User: The target is a response regulator receiver protein from Cyanophyceae: MDAPNGFRVLVVENDEDNLMLLSFVLMEAGMEVIKACLACEAFTLLAAKPDLLISEVRLPEEDGISLICRIRKLCPTQGGHIPAIALSTDVAQETQHQALAAGYQAFITKPFDIDELL

The starting design is a 73-residue minibinder: NKKLSEEEKERQRRITLLFIRALLRYLSGKDSEAERLFAELFRVLKELLDEEEAERQLAQFFDIAVEIKKRRQ

Predicted structure:
């Protein structure tokens, strides 16, 4: 059950341990993984023409909202229409709305911290 | 801990893995396997989100899969 030949995912995550674990899971699923720890790094790696972007929203320096906004200004041949999924650290509707409005098409959120609600 | 607990990171990885497996089956034309994996993704999303939000997120994932398939043809 292998990926179609040449399917590449660009993963942007500043936590190096999580980046490694997520990349391992994706490679085990059959993907080629391009790793980036920072938004600026990810932006330059668009030249490798990944098929999918998965990016943390909260990144140091330039965040994932700014990253996707810059990407969406590119023409399609430069990757401006790359399918993009946001990884979020909270479930706040404003964060989800901001990510989708900026150009992410899907949003993987964290569950509520039930202790905070109780 | 304040941004990402290890449990939360593992849940994100599980959701991401399920989507990617469903996507790869869909791209390979294995529609029955893809459907089963999207259904499992939905069950996992419902463990974490209310049903309306889980439905919304599943639809977003499926739309991405459709878009990717169209781009690769």
């Amino acid at each position: 059950m292998d990926a179609p030949n040449g399917f590449r995912v660009l993963v942007v995550e500043n936590d190096e341990d999580n980046l490694m674990l997520l990349s391992f899971v994706l490679m085990e699923a059959g993907m080629e993984v391009i790793k980036a720890c920072l938004a600026c790094e990810a932006f330059t790696l668009l030249a490798a023409k990944p098929d999918l972007l998965i990016s943390e929203v909260r990144l140091p320096e330039e965040d994932g909202i700014s990253l996707i906004c810059r990407i969406r200004k590119l023409c399609p041949t430069q990757g401006g229409h790359i399918p993009a999924i946001a990884l979020s650290t909270d479930v706040a509707q404003e964060t989800q709305h901001q990510a989708l409005a900026a150009g992410y098409q899907a949003f993987i959120t964290k569950p509520f911290d039930i202790d905070e609600l109780l | 801990n304040k941004k990402l607990s290890e449990e939360e990171k593992e849940r994100q990885r599980r959701i991401t893995l399920l989507f990617i497996r469903a996507l790869l089956r869909y791209l390979s034309g294995k529609d029955s396997e893809a459907e089963r994996l999207f259904a499992e993704l939905f069950r996992v999303l419902k463990e974490l989100l209310d049903e309306e939000e889980a439905e919304r997120q599943l639809a977003q994932f499926f739309d991405i899969a459709v878009e990717i398939k169209k781009r690769r043809q």

Where do they meet?

Advisor: Mainly along the binder's first and third helices. They cover a hydrophobic face of the target that includes helix residues L22 and V25 and strand residues I85, L87 and I108. The target's loops add F7 and the charged D15, D51 and K110. Every structure and binding effect described here is a computational prediction, not a measurement.

User: Does R13T make this binder stickier to the target?

Advisor: No, it is predicted to be less sticky. R13, in the first helix, hydrogen-bonds to target N18 and lies against target L21 and L22. Threonine is probably too short to do either. The binder shifts, T13 only grazes target P111 and F112, and binder E8 loses its salt bridge to target K110. The parent sequence, meaning the best design so far, stays unchanged.

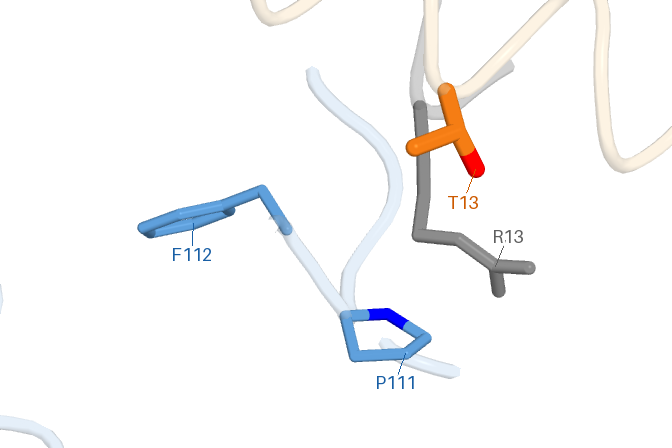
R13T near target P111 and F112, with the old binder overlaid on the new pose, the old side chain gray, the new one orange and target residues blue. Here and below, any dashes link polar atoms that lie close in one sampled model; a bond that most other predictions lack is treated as absent in the text.

User: Up, down or flat: how does the E6K variant affect binding?

Advisor: Flat, by prediction. In the first helix, E6 just brushes target L21, and lysine finds no lasting partner. Nearby, binder K9 gains a salt bridge while binder E8 loses one, which may even out. The swap is not kept.

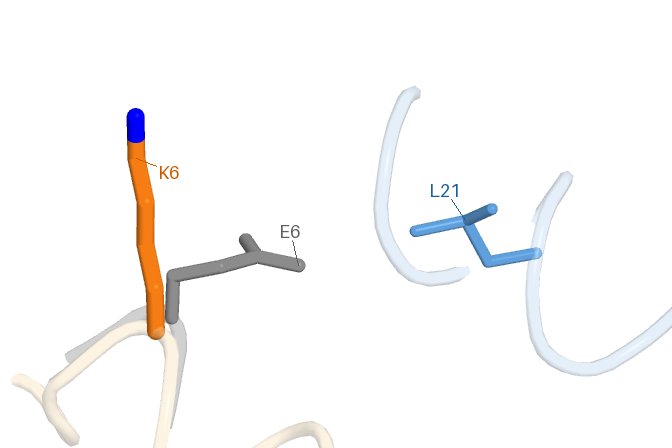
E6K beside target L21.

User: True or false: L49V would boost the binder's affinity for the target.

Advisor: False; predicted affinity stays level. This binder loop residue trades contact with target T109 for target F112. One small contact seems as useful as the other, and the parent sequence retains leucine.

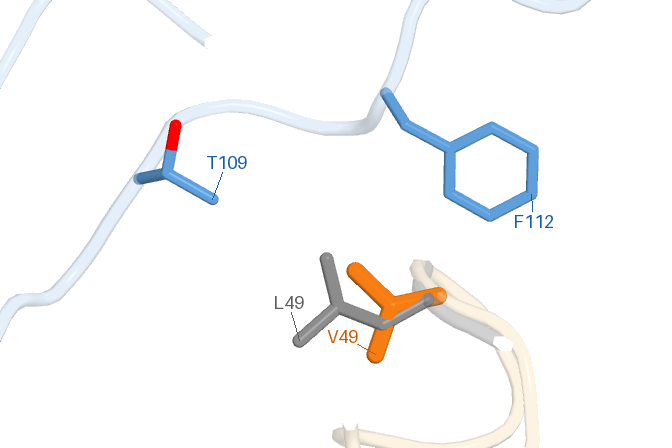
L49V with target T109 and F112.

User: Does R72L make the binder stickier?

Advisor: No, far less sticky in the prediction. Near the end of the third helix, R72 forms a salt bridge with target D51, hydrogen-bonds to the backbone of target N5 and rests on target F7. Leucine can make neither polar link, a likely cause, though the variant has no reliable placement to inspect. R72 stays.

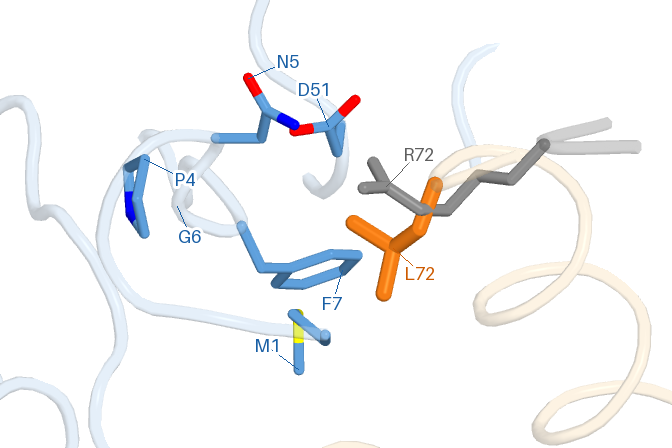
R72L among target M1, P4, N5, G6, F7 and D51.

User: Is binding up, down or flat with I15T?

Advisor: Computed binding is flat. Isoleucine and threonine both touch target I108 from the first helix, so this position appears to tolerate a smaller, more polar branched side chain. The parent sequence keeps I15.

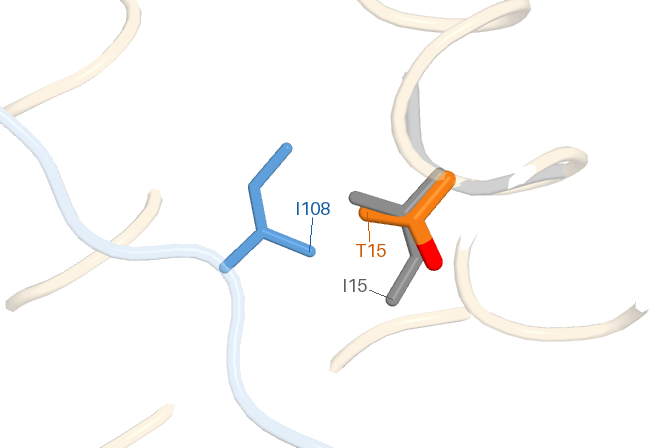
I15T next to target I108.

User: True or false: R72Q would raise affinity.

Advisor: False; predicted affinity falls steeply, and the swap is dropped. The variant's position on the target is uncertain. Glutamine can form hydrogen bonds but lacks arginine's reach and its charge for target D51, which suggests that polarity alone is insufficient here.

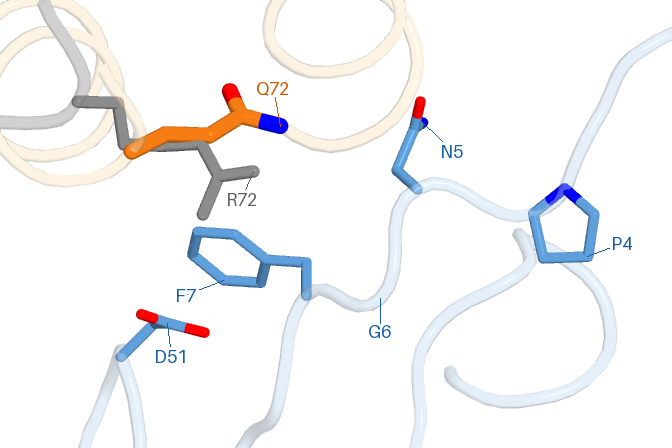
R72Q with target P4, N5, G6, F7 and D51.

User: Is the binder stickier with L17R?

Advisor: No, it is modelled as about equally sticky. L17, in the first helix, leans on target V25, and arginine preserves that contact, presumably through the hydrocarbon part of its side chain. The swap is not adopted.

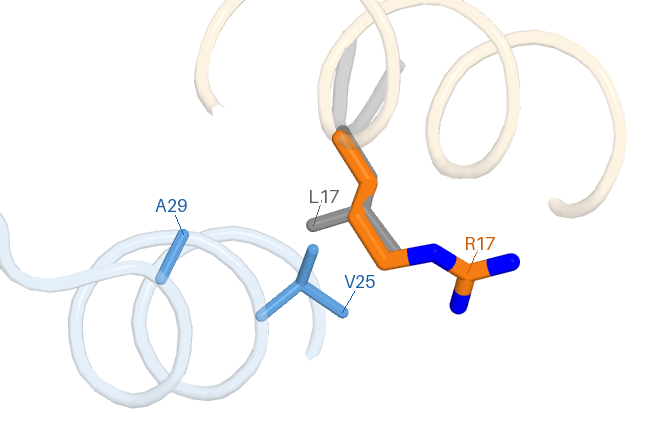
L17R near target V25 and A29.

User: Up, down or flat: what does K9A do to binding?

Advisor: Predicted binding goes down. From the first helix, K9 pairs with the negative charge of target D15 and touches target N18, whereas alanine holds no stable contact. Binder E8 also loses its salt bridge, and binder Q12 and R13 lose hydrogen bonds, so the lysine may steady a whole polar patch. It remains in the parent sequence.

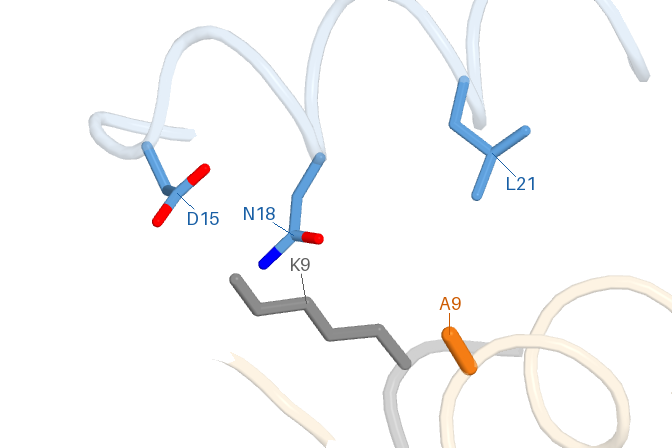
K9A with target D15, N18 and L21.

User: True or false: R72Y would improve affinity.

Advisor: False; computed affinity drops a long way, and no dependable bound arrangement emerges. Tyrosine could in principle stack against target F7, but like leucine and glutamine it offers target D51 no positive charge. That shared lack is a plausible explanation for all three results. Arginine is retained.

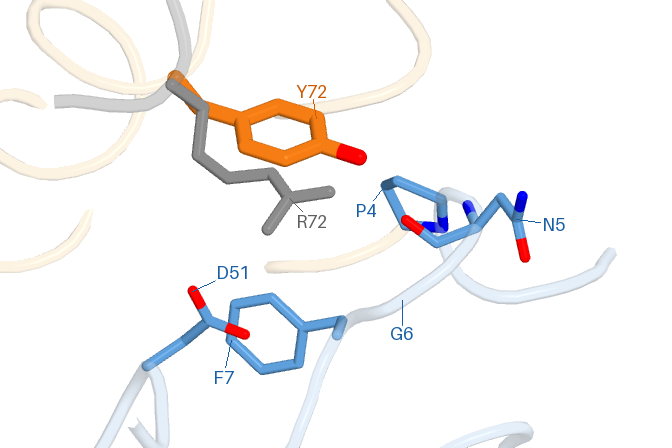
R72Y overlaid on the earlier design's pose, with target P4, N5, G6, F7 and D51.

User: Does T16L make the binder stickier?

Advisor: Yes, it is predicted to be stickier. T16, in the first helix, touches target L22, while leucine reaches I54, L87 and I108 on the target's strands. A larger, fully nonpolar side chain probably fills this hydrophobic spot better, even though contacts with target M1, A3 and P4 disappear. T16L joins the parent sequence.

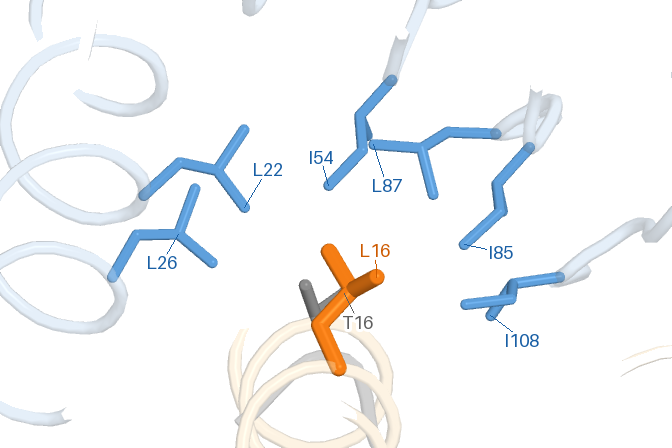
T16L among target L22, L26, I54, I85, L87 and I108.

User: Up, down or flat: how do E8R, Q12M and F61Y together affect binding?

Advisor: Sharply down, by prediction. In the first helix, R8 still touches target K110 and gains a salt bridge to target E116, but M12 cannot make the hydrogen bond that Q12 forms with the backbone of target S88. In the third helix, Y61 keeps phenylalanine's contacts with target A106 and I108 but loses target I85. The salt bridge from binder K9 to target D15 also goes. No single swap can be blamed, and none is kept.

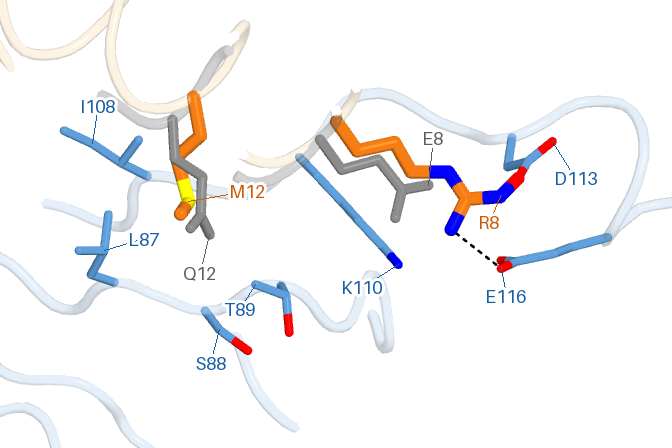
Q12M and E8R with target L87, S88, T89, I108, K110, D113 and E116.

User: True or false: Q60R would boost affinity.

Advisor: False; affinity is expected to stay level. This third-helix position remains against target A106 and exchanges target Q105 for L100. The added charge forms no salt bridge, which may be why little changes. Q60 stays.

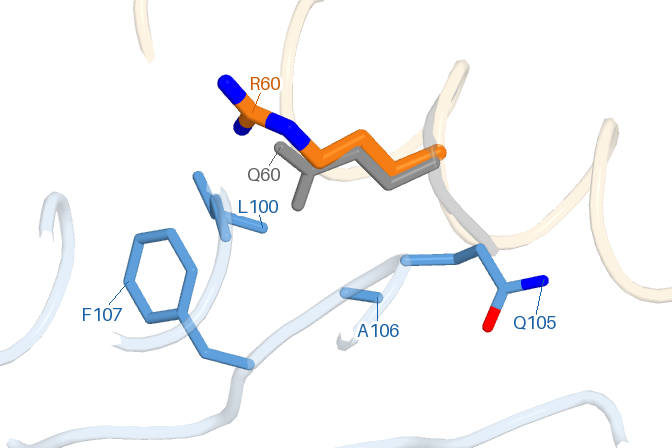
Q60R near target L100, Q105, A106 and F107.

User: Do E53K and Q57R make the binder stickier?

Advisor: No, the pair is predicted to make it much less sticky. In the parent sequence's third helix, E53 hydrogen-bonds to target Q96, and Q57 skims target Q96 and F107. The variant cannot be placed with confidence, so its contacts offer no explanation. Losing that bond or concentrating positive charge could contribute. Both swaps are discarded.

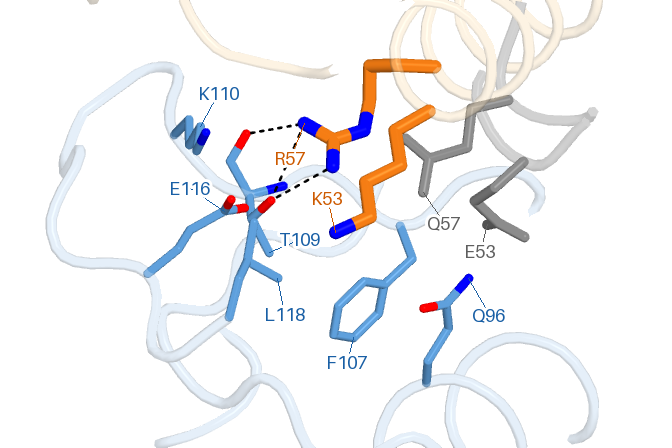
Q57R and E53K with target Q96, F107, T109, K110, E116 and L118.

User: Does binding go up, go down or stay flat with L17Y?

Advisor: Up, in the prediction. Where leucine meets only target V25, tyrosine extends across target V25, E28 and A29. Binder R21 also gains contact with target A29, though binder F61 loses target A106. Since arginine at position 17 makes little difference, the broad ring probably matters more than length alone. L17Y enters the parent sequence.

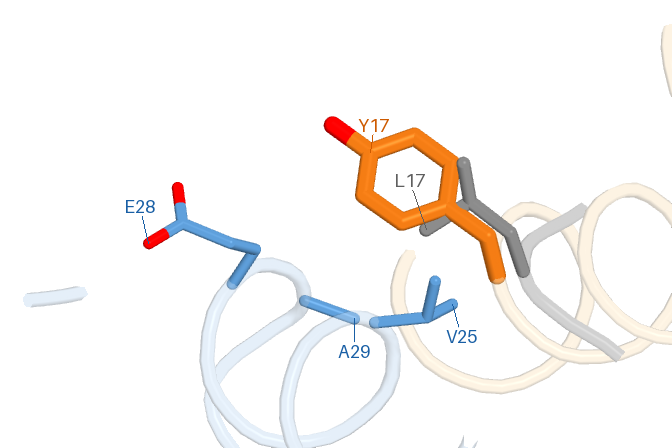
L17Y beside target V25, E28 and A29.

User: True or false: combining R13F, L16A and I20F would raise affinity.

Advisor: False; modelled affinity is far lower. All three sit in the first helix. F13 still touches target L22 and V25 but gives up the hydrogen bond to target N18. A16 retains target I108 while losing I54 and L87, and the bulkier F20 leaves target A29 and reaches target L52 and I54. Binder K9 loses its salt bridge too. The earlier variants make the swaps at 13 and 16 plausible causes, but the effects cannot be separated. The parent sequence is unchanged.

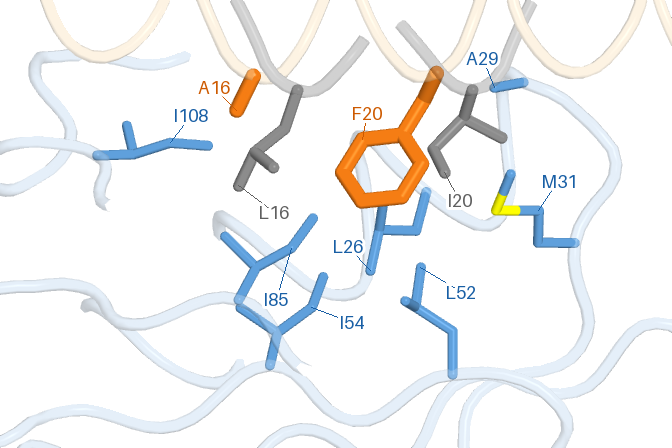
I20F and L16A among target L26, A29, M31, L52, I54, I85 and I108.

User: Is the binder stickier with E8D and F61L?

Advisor: Yes, stickier as computed. The shorter D8 preserves the salt bridge to target K110 and trades target P111 for T89, although it sits near the like charge of target E116. L61 stays on target I85 and touches target A106 in place of I108. Binder Q60 and E67 gain hydrogen bonds to the target's F107 backbone and Q105, respectively, so the third helix may be seated better. Either swap could be responsible, and both carry forward.

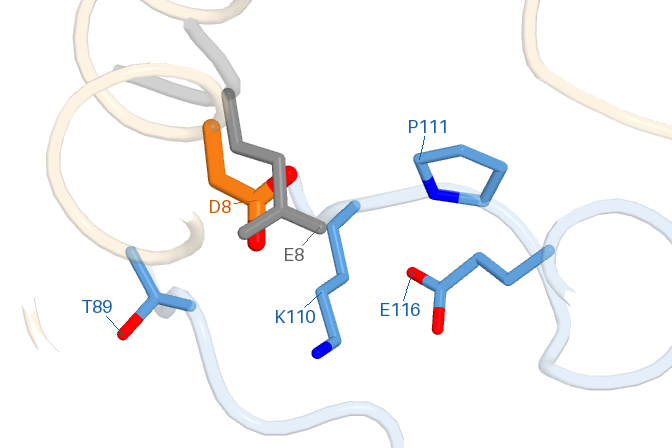
E8D with target T89, K110, P111 and E116.

User: Up, down or flat: how does the variant with L23A, Q57L and I64V fare?

Advisor: Predicted binding goes up. In the first helix, A23 gives up leucine's contact with target F7. In the third, L57 replaces a hydrogen bond to the backbone of target F107 with nonpolar contact to target I108, while V64 holds target I85 and releases Q105. Binder E67 and R71 lose hydrogen bonds, but E67 now meets target P83 and binder I68 meets target L52. Smaller side chains at 23 and 64 may let the helices settle closer, though no swap is tested alone. All three are kept.

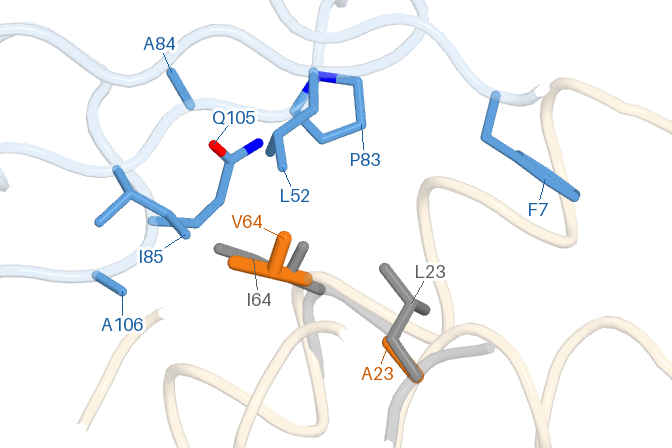
I64V and L23A near target F7, L52, P83, A84, I85, Q105 and A106.

User: Which design is best overall?

Advisor: The one carrying E8D, T16L, L17Y, L23A, Q57L, F61L and I64V. It is predicted to bind far better than the starting design, and its interface is modelled with confidence.

Its sequence is: NKKLSEEDKERQRRILYLFIRAALRYLSGKDSEAERLFAELFRVLKELLDEEEAERLLAQLFDVAVEIKKRRQ

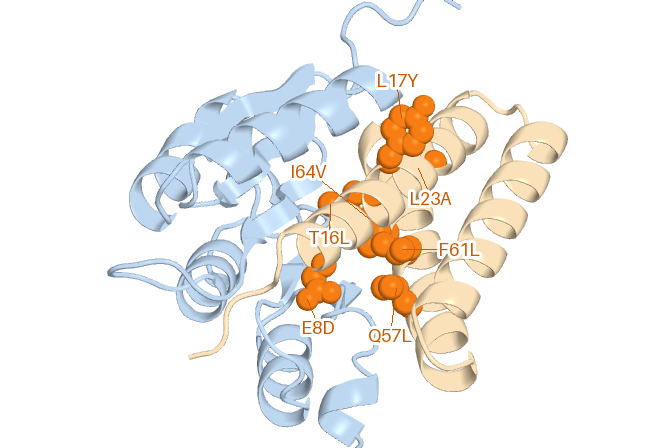
The whole final complex, with the target pale blue, the binder pale orange and side chains that differ from the start as orange spheres.

User: What does this target want from a binder?

Advisor: The predictions favor a hydrophobic center with specific polar links on either side. In the center, they prefer leucine at binder position 16, against target I54, L87 and I108, and tyrosine at 17, along the target helix bearing E28 and A29. Binder L57, L61 and V64 supply aliphatic contact across target I85, A106 and I108, though their support comes only from combined swaps.

On one side, the predictions favor lysine at binder position 9 for target D15 and arginine at 13 for target N18. The best design also keeps an acidic residue at 8 near target K110, and glutamine at 12 to bond with the target's backbone. On the other side, they strongly favor arginine at 72, paired with target D51 and resting on target F7.

They argue against uncharged replacements at binder position 72, against shortening 9 or 13, and against the E53K and Q57R pair. Both combinations that cost binder position 12 its hydrogen bond to target S88 also fare poorly. The swaps tried at 6, 15, 49 and 60 leave predicted binding about level, so those positions appear more forgiving.